Side-chain substitutions at the interface of a nanobody with a DUF3572 protein

The target was a DUF3572 domain-containing protein from Aurantimonadaceae, and the sequence used may represent one domain of it. The site was a largely helical surface with both hydrophobic and charged side chains.

Target sequence: MAPEAAESLSIEGLSFLAQNEEEFLRFLALSGLTVGELRQAAQSKAFLAGVLDYILGNEKTLLAFAAHAGVSPDSVGAARSALAPVFGTSD

The binder was a 121-residue nanobody (VHH), starting from this sequence: QVQLQESGGGLVQPGSSLRLSCAASGFTIDDHVMAWVRQAPGKGPEWVSSIIIIQGIRWYATSVKGRFSISRDNPSKTLYLQMNSLRPEDSAVYYCARKDLPDGQADITYRGQGTQVTVSS

Structure prediction before any mutation:
Amino acid sequence: MAPEAAESLSIEGLSFLAQNEEEFLRFLALSGLTVGELRQAAQSKAFLAGVLDYILGNEKTLLAFAAHAGVSPDSVGAARSALAPVFGTSD
Amino acid sequence: QVQLQESGGGLVQPGSSLRLSCAASGFTIDDHVMAWVRQAPGKGPEWVSSIIIIQGIRWYATSVKGRFSISRDNPSKTLYLQMNSLRPEDSAVYYCARKDLPDGQADITYRGQGTQVTVSS
Repeated sequence: MAPEAAESLSIEGLSFLAQNEEEFLRFLALSGLTVGELRQAAQSKAFLAGVLDYILGNEKTLLAFAAHAGVSPDSVGAARSALAPVFGTSD
Repeated sequence: QVQLQESGGGLVQPGSSLRLSCAASGFTIDDHVMAWVRQAPGKGPEWVSSIIIIQGIRWYATSVKGRFSISRDNPSKTLYLQMNSLRPEDSAVYYCARKDLPDGQADITYRGQGTQVTVSS
């Protein structure tokens, strides 16, 4: 998956999580972010990867997001990999 | 030291508009989830709307969606609730509130004394 497509899917993930206040605030709490930290963090690829990690960590959420975005659940995993390889071999 | 003070309530007819204001002091509203909650006599509190600064994200209860609009003024630490097409069911004391995020669930940490809105024909 191209890096731009992965970033676009992650931004869709943010919009999906933001549809419901309770879901979005749970995402922030589990990410370890305060609201005050969110403004600066939201500009980073690490934040976008965190959005996909949250979605991937719960099967119901993953399936709901995939349906919302019109993609396969496998595409979400591929997008996560495209943003930040797990073992840190990229910069 | 945290203070929230609501204003702008009153007695109006159905179909009217009002704008509520909430002046915040002792904290930076941009660092928190801010909300409006209302309570009618003999009822429990009802969440109305919330806002978070990032991406301009706003949430509304289904009972007010399309009629109410939450906003804020960045430099003045003021939260607003624009209420249009008011109905008798909107009559309540309206509270401005700050939510904090313990254990993945937002909880009201501070609120003001409220401002009364009465919609009566």

Both chains were numbered sequentially, without an antibody numbering scheme. The site included target residues A18, F24, L25, L28, A29, V35 and L38, together with the charged E21 and R39. However plausible, the structures and binding effects described here were computed and never measured. Each step was compared with the parent sequence, meaning the best design up to that point, and all substitutions were in the binder.

1. The first step combined S to Y at position 50 with I to F at position 54, both in CDR2. S50 had hydrogen-bonded to target E21, and I54 had rested against target R39. The variant was a far poorer predicted binder and was set aside. It could not be placed reliably on the target. Either ring may have been too bulky, and tyrosine probably could not reproduce the short reach of serine.

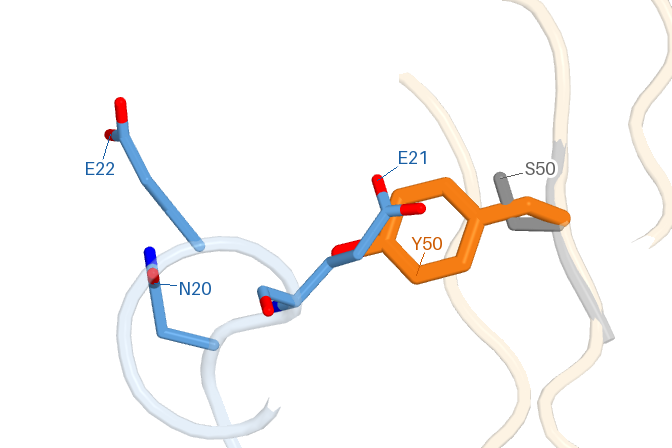
S to Y at position 50, overlaid on the parent pose, with the old side chain gray, the new one orange and target N20, E21 and E22 blue. Only one of the repeated predictions is pictured each time, with dashes for its possible hydrogen bonds; the text counts only contacts that most of the models share.

2. Next, D to P at position 30 in CDR1 accompanied I to F at position 54. D30 had only grazed target V35, while I54 lay against target R39. This too was a far poorer predicted binder, with no dependable bound arrangement. Suspicion fell on the phenylalanine common to both steps, although proline could also have distorted CDR1.

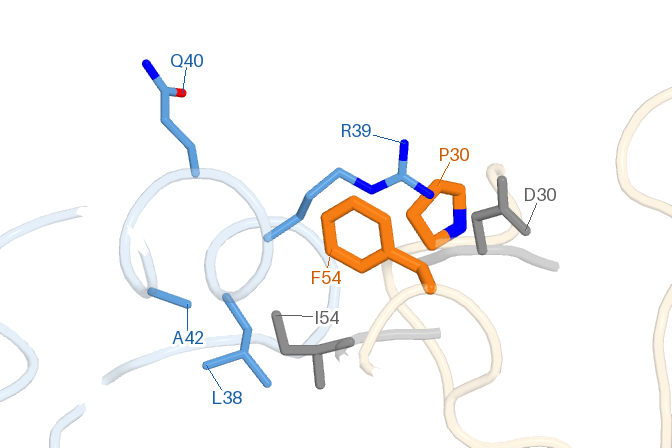
I to F at position 54 and D to P at position 30, overlaid on the parent pose, with target L38, R39, Q40 and A42.

3. A single substitution, I to L at position 57, altered a CDR2 residue that contacted target A18 and F24. The result was a better predicted binder and became the parent sequence. Leucine kept both partners, and binder I54 gained contact with target V35. Moving the branch point away from the backbone probably let the same hydrophobic volume fit more comfortably.

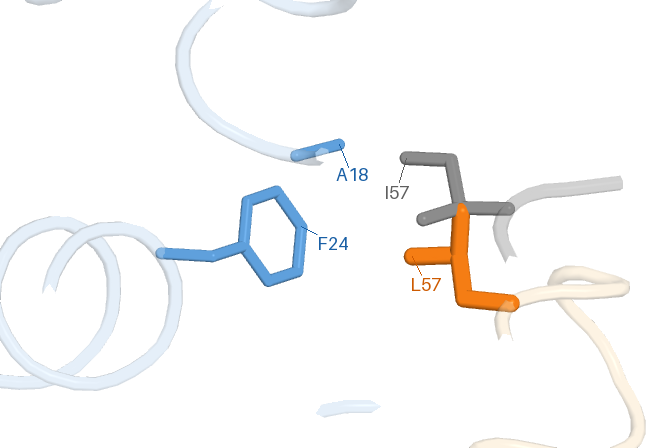
I to L at position 57, beside target A18 and F24.

4. I to L at position 54 was paired with W to R at position 59, also in CDR2. I54 had touched target V35 and formed a backbone hydrogen bond with R39. W59 had covered target N20, E21 and F24 while hydrogen-bonding to the A18 backbone. The pair made a far poorer predicted binder, whose position on the target was uncertain. Arginine can donate hydrogen bonds but likely could not replace the broad indole surface, though leucine may have contributed.

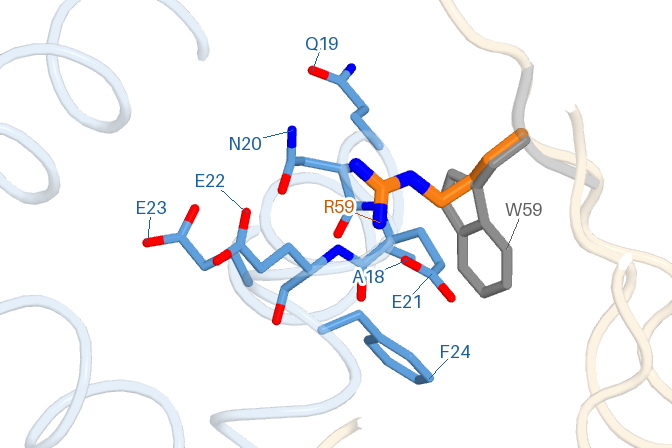
W to R at position 59, overlaid on the parent pose, with target A18 through F24.

5. The same residues, I54 beside target V35 and R39 and W59 beside target A18, N20, E21 and F24, underwent I to G at position 54 and W to H at position 59. Again the variant was a far poorer predicted binder. No trustworthy complex emerged. Both substitutions removed nonpolar surface, and glycine may also have loosened the loop.

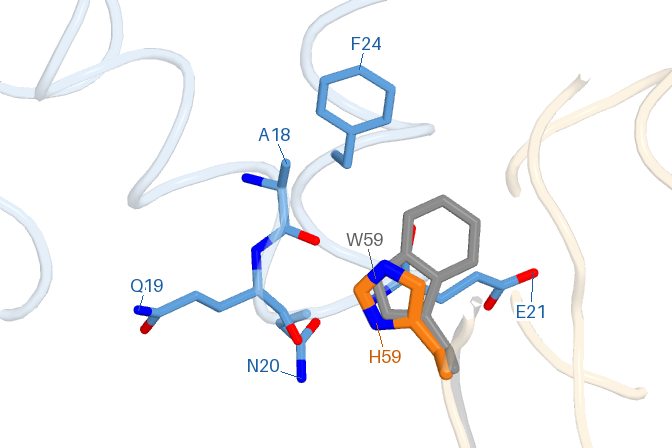
W to H at position 59, overlaid on the parent pose, with target A18, Q19, N20, E21 and F24.

6. This step joined Q to M at position 55 in CDR2 with Q to E at position 105 in CDR3. Q55 had leaned on target L38, whereas Q105 had no persistent partner. A far better predicted binder resulted, and both substitutions entered the parent sequence. M55 stayed against L38 and E105 brushed target A29, while binder L101 gained A29 and binder I52 lost target V35. Methionine plausibly suited a leucine neighbour better than a polar amide did, but neither substitution was tested alone.

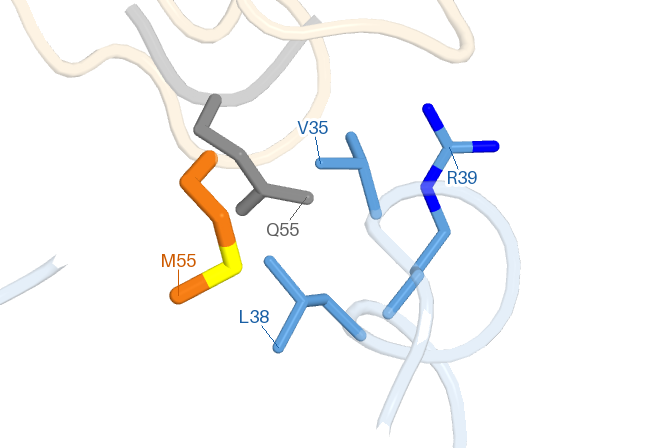
Q to M at position 55, near target V35, L38 and R39.

7. D to F at position 31 in CDR1 came with G to F at position 104 in CDR3. Both original residues had made only glancing contacts, D31 with target V35 and G36, and G104 with target A29 and L30. The variant was a poorer predicted binder and was dropped. F31 met target G36, F104 reached target R26 and A29, and binder L101 exchanged target A29 for L25. The new contacts may have come at the cost of a loop shape that glycine allowed.

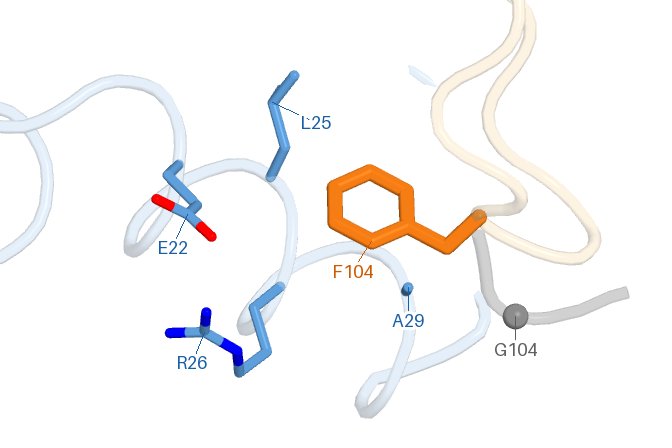
G to F at position 104, with the parent overlaid on the new pose, near target E22, L25, R26 and A29.

8. V to W at position 33 in CDR1 was combined with G to E at position 104. V33 had contacted target L25, and G104 had skimmed target A29 and L30. This was a far poorer predicted binder. W33 hydrogen-bonded to target E21 and spread over F24, L25, L28 and V35, while E104 found no stable partner. Binder S50 lost its packing against E21, and binder L101 again traded A29 for L25. Despite its extensive contacts, the indole may have crowded its neighbours.

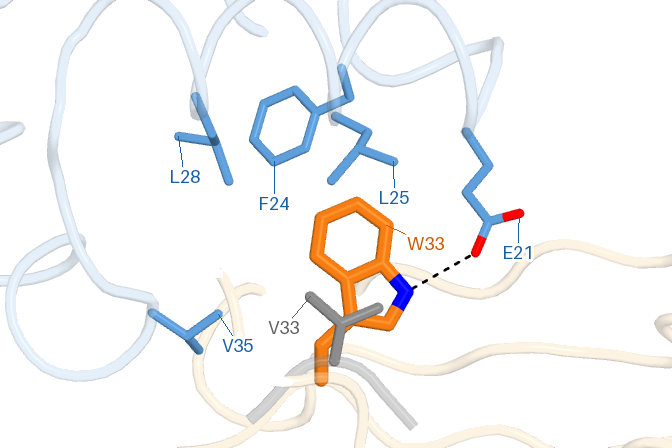
V to W at position 33, among target E21, F24, L25, L28 and V35.

9. I to P at position 54 replaced a side chain that by then touched target V35, G36 and R39. The proline variant was a poorer predicted binder. It retained only V35, although binder V33 and L101 also reached that residue and binder I52 gained target L25. Lost contact with G36 and R39, or the backbone constraint of proline, probably outweighed those additions.

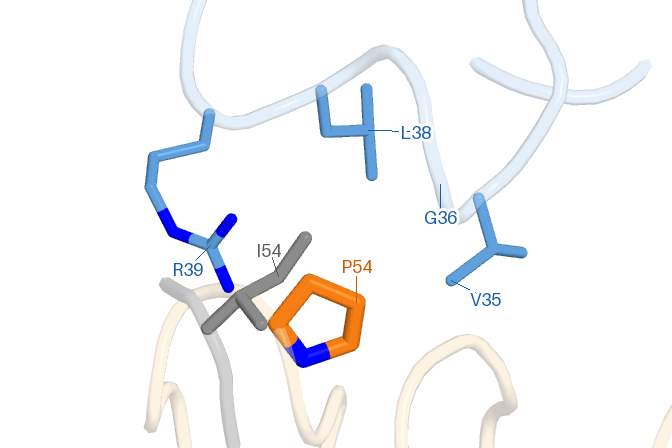
I to P at position 54, near target V35, G36, L38 and R39.

10. L to A at position 57 was made together with K to T at position 99 in CDR3. L57 had sat against target A18 and F24, and K99 had formed a salt bridge with target E21. What resulted was a far poorer predicted binder, lacking a well-defined binding mode. Alanine offered less hydrophobic surface and threonine no charge to balance E21, so either loss could have been responsible.

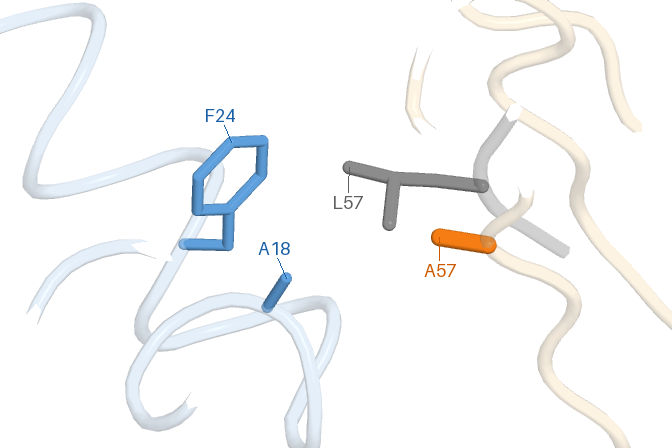
L to A at position 57, beside target A18 and F24.

11. S to W at position 50 accompanied L to F at position 101 in CDR3. S50 had nestled against target E21 and hydrogen-bonded to it, while L101 had contacted target L28 and A29. The variant was a far poorer predicted binder, and its contacts could not be assigned with confidence. As in step 1, a large ring at position 50 may have lacked room, although both cases involved a second substitution.

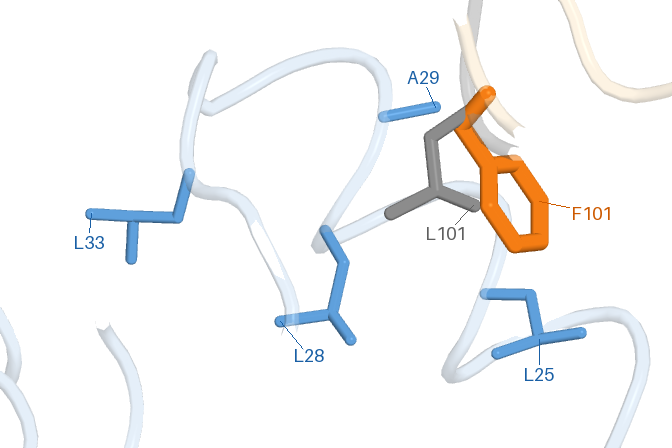
L to F at position 101, overlaid on the parent pose, with target L25, L28, A29 and L33.

12. I to V at position 54 was coupled with A to F at position 106 in CDR3. I54 had touched target V35, G36 and R39, and A106 only target L25. Together they gave a better predicted binder, which became the parent sequence. V54 kept R39 alone, while F106 extended across target L25, L28 and A29, and binder L101 gave up L28. The ring likely covered this hydrophobic patch more fully, though its effect was not separated from that of valine.

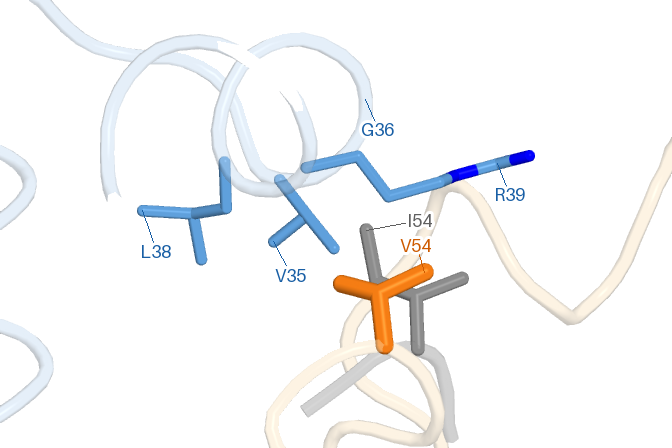
I to V at position 54, near target V35, G36, L38 and R39.

13. L to Q at position 57 was tried with G to L at position 104. L57 had contacted target A18 and F24, and G104 had lain at the edge of target A29. The variant was a poorer predicted binder. Q57 stayed on A18 and hydrogen-bonded to its backbone but lost F24, L104 remained peripheral, and binder M55 lost target A42. The added hydrogen bond apparently did not repay the lost nonpolar contact, and replacing glycine may have carried its own cost.

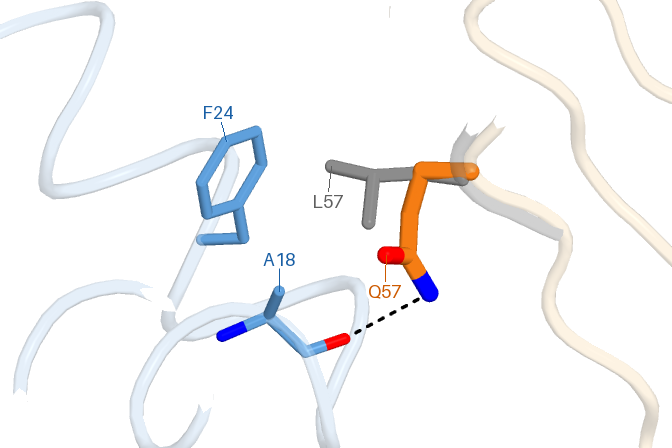
L to Q at position 57, beside target A18 and F24.

14. W to Y at position 59 was made alone, replacing the indole that hydrogen-bonded to the target A18 backbone and covered N20, E21 and F24. Tyrosine gave a poorer predicted binder. It preserved the hydrogen bond and contacted target A18 through E21, but no longer reached F24, which binder M55 now touched. This suggested that tryptophan was valuable for engaging the backbone and F24 at once.

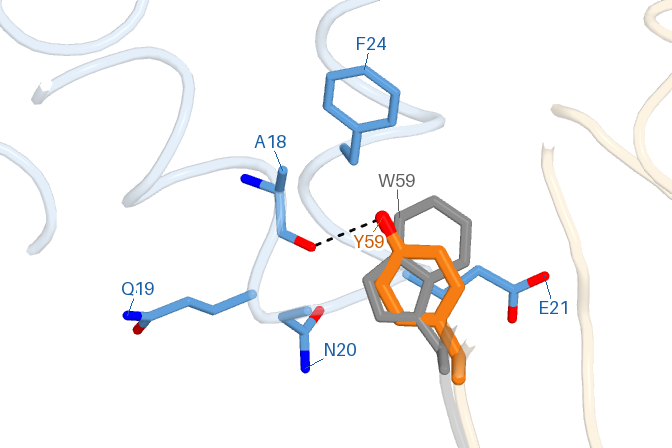
W to Y at position 59, among target A18, Q19, N20, E21 and F24.

15. L to W at position 57 and W to H at position 59 changed two residues that shared target A18 and F24, with W59 also covering N20 and E21. The combination was a far poorer predicted binder. W57 lay against target L14, S15 and A18, while H59 touched A18 and hydrogen-bonded to E21. Neither reached F24, binder W47 and S50 lost their packing against E21, and contacts around target R39 rearranged. Relocating the indole seemed to have unsettled the wider interface.

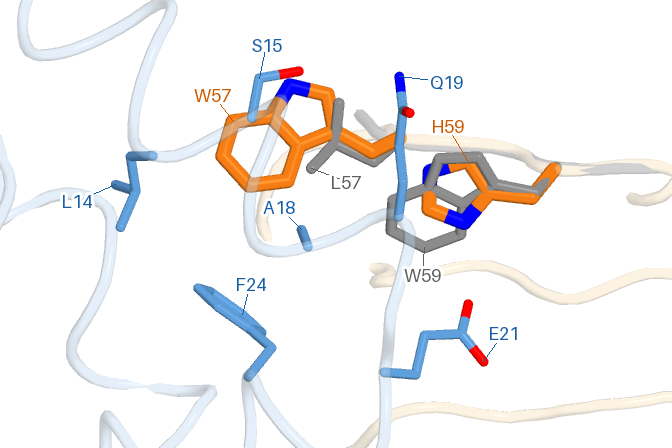
W to H at position 59 and L to W at position 57, with the parent overlaid on the new pose, near target L14, S15, A18, E21 and F24.

16. The same pair over target A18 and F24 received L to Y at position 57 and W to L at position 59. This variant was also a far poorer predicted binder, and no convincing placement was found. Leucine could not supply the side-chain hydrogen bond to A18, and a ring at position 57 presumably did not compensate for the missing indole.

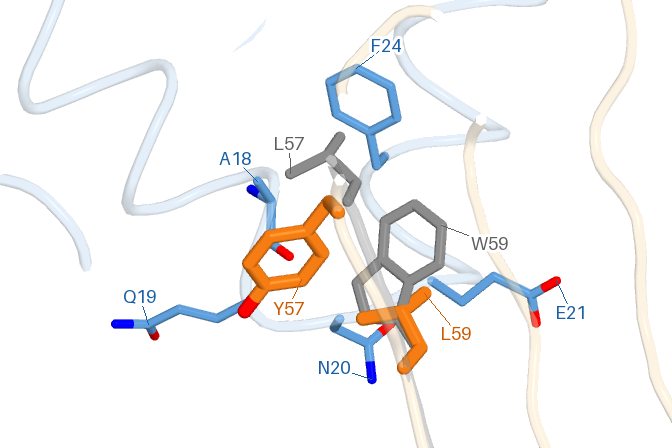
L to Y at position 57 and W to L at position 59, overlaid on the parent pose, with target A18, Q19, N20, E21 and F24.

17. F to Y at position 106 added a hydroxyl to the ring lying across target L25, L28 and A29. The variant was a comparable predicted binder, so the parent sequence was retained. Y106 kept those contacts and hydrogen-bonded to the target L33 backbone, while binder I52 gained target V35. The new bond may simply have offset the cost of removing water from the hydroxyl.

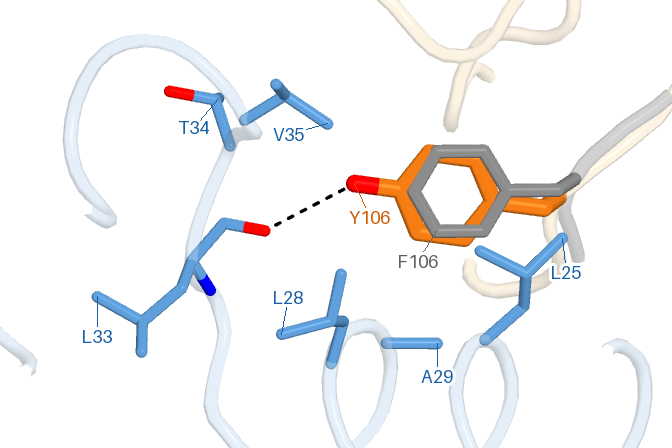
F to Y at position 106, near target L25, L28, A29 and L33.

The best design overall was the one from step 12: QVQLQESGGGLVQPGSSLRLSCAASGFTIDDHVMAWVRQAPGKGPEWVSSIIIVMGLRWYATSVKGRFSISRDNPSKTLYLQMNSLRPEDSAVYYCARKDLPDGEFDITYRGQGTQVTVSS

It carried I to V at position 54, Q to M at position 55, I to L at position 57, Q to E at position 105 and A to F at position 106. It was a far better predicted binder than the starting design, and its interface was modelled with confidence.

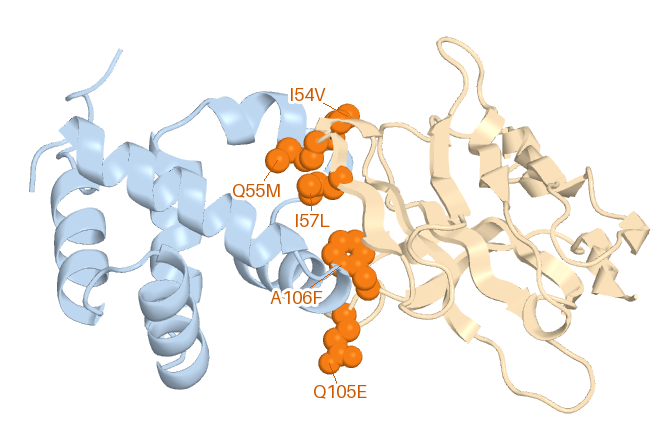
The whole final complex, with the target pale blue, the binder pale orange and the side chains that differ from the start as orange spheres.

Overall, the predictions favored a binder that covered the hydrophobic helical surface while giving target E21 polar partners, namely a small hydrogen-bonding serine at position 50 and a positively charged lysine at 99. Single substitutions supported tryptophan at 59 and leucine at 57, both engaging target A18 and F24. Paired substitutions pointed less directly to methionine at 55 against target L38 and A42, a branched aliphatic residue (valine or isoleucine) at 54 against target R39, and an aromatic ring at 106 over target L25, L28 and A29, where phenylalanine and tyrosine served about equally.

The predictions disfavored proline at binder position 54 and every tested replacement of W59. With less certainty, since the substitutions came in pairs, they also disfavored large rings at 31, 33, 50, 54, 57 and 101, a small or polar residue at 57, and replacement of K99 or G104. Added contacts or hydrogen bonds brought no predicted gain in variants that gave up the existing fit around target E21 and F24.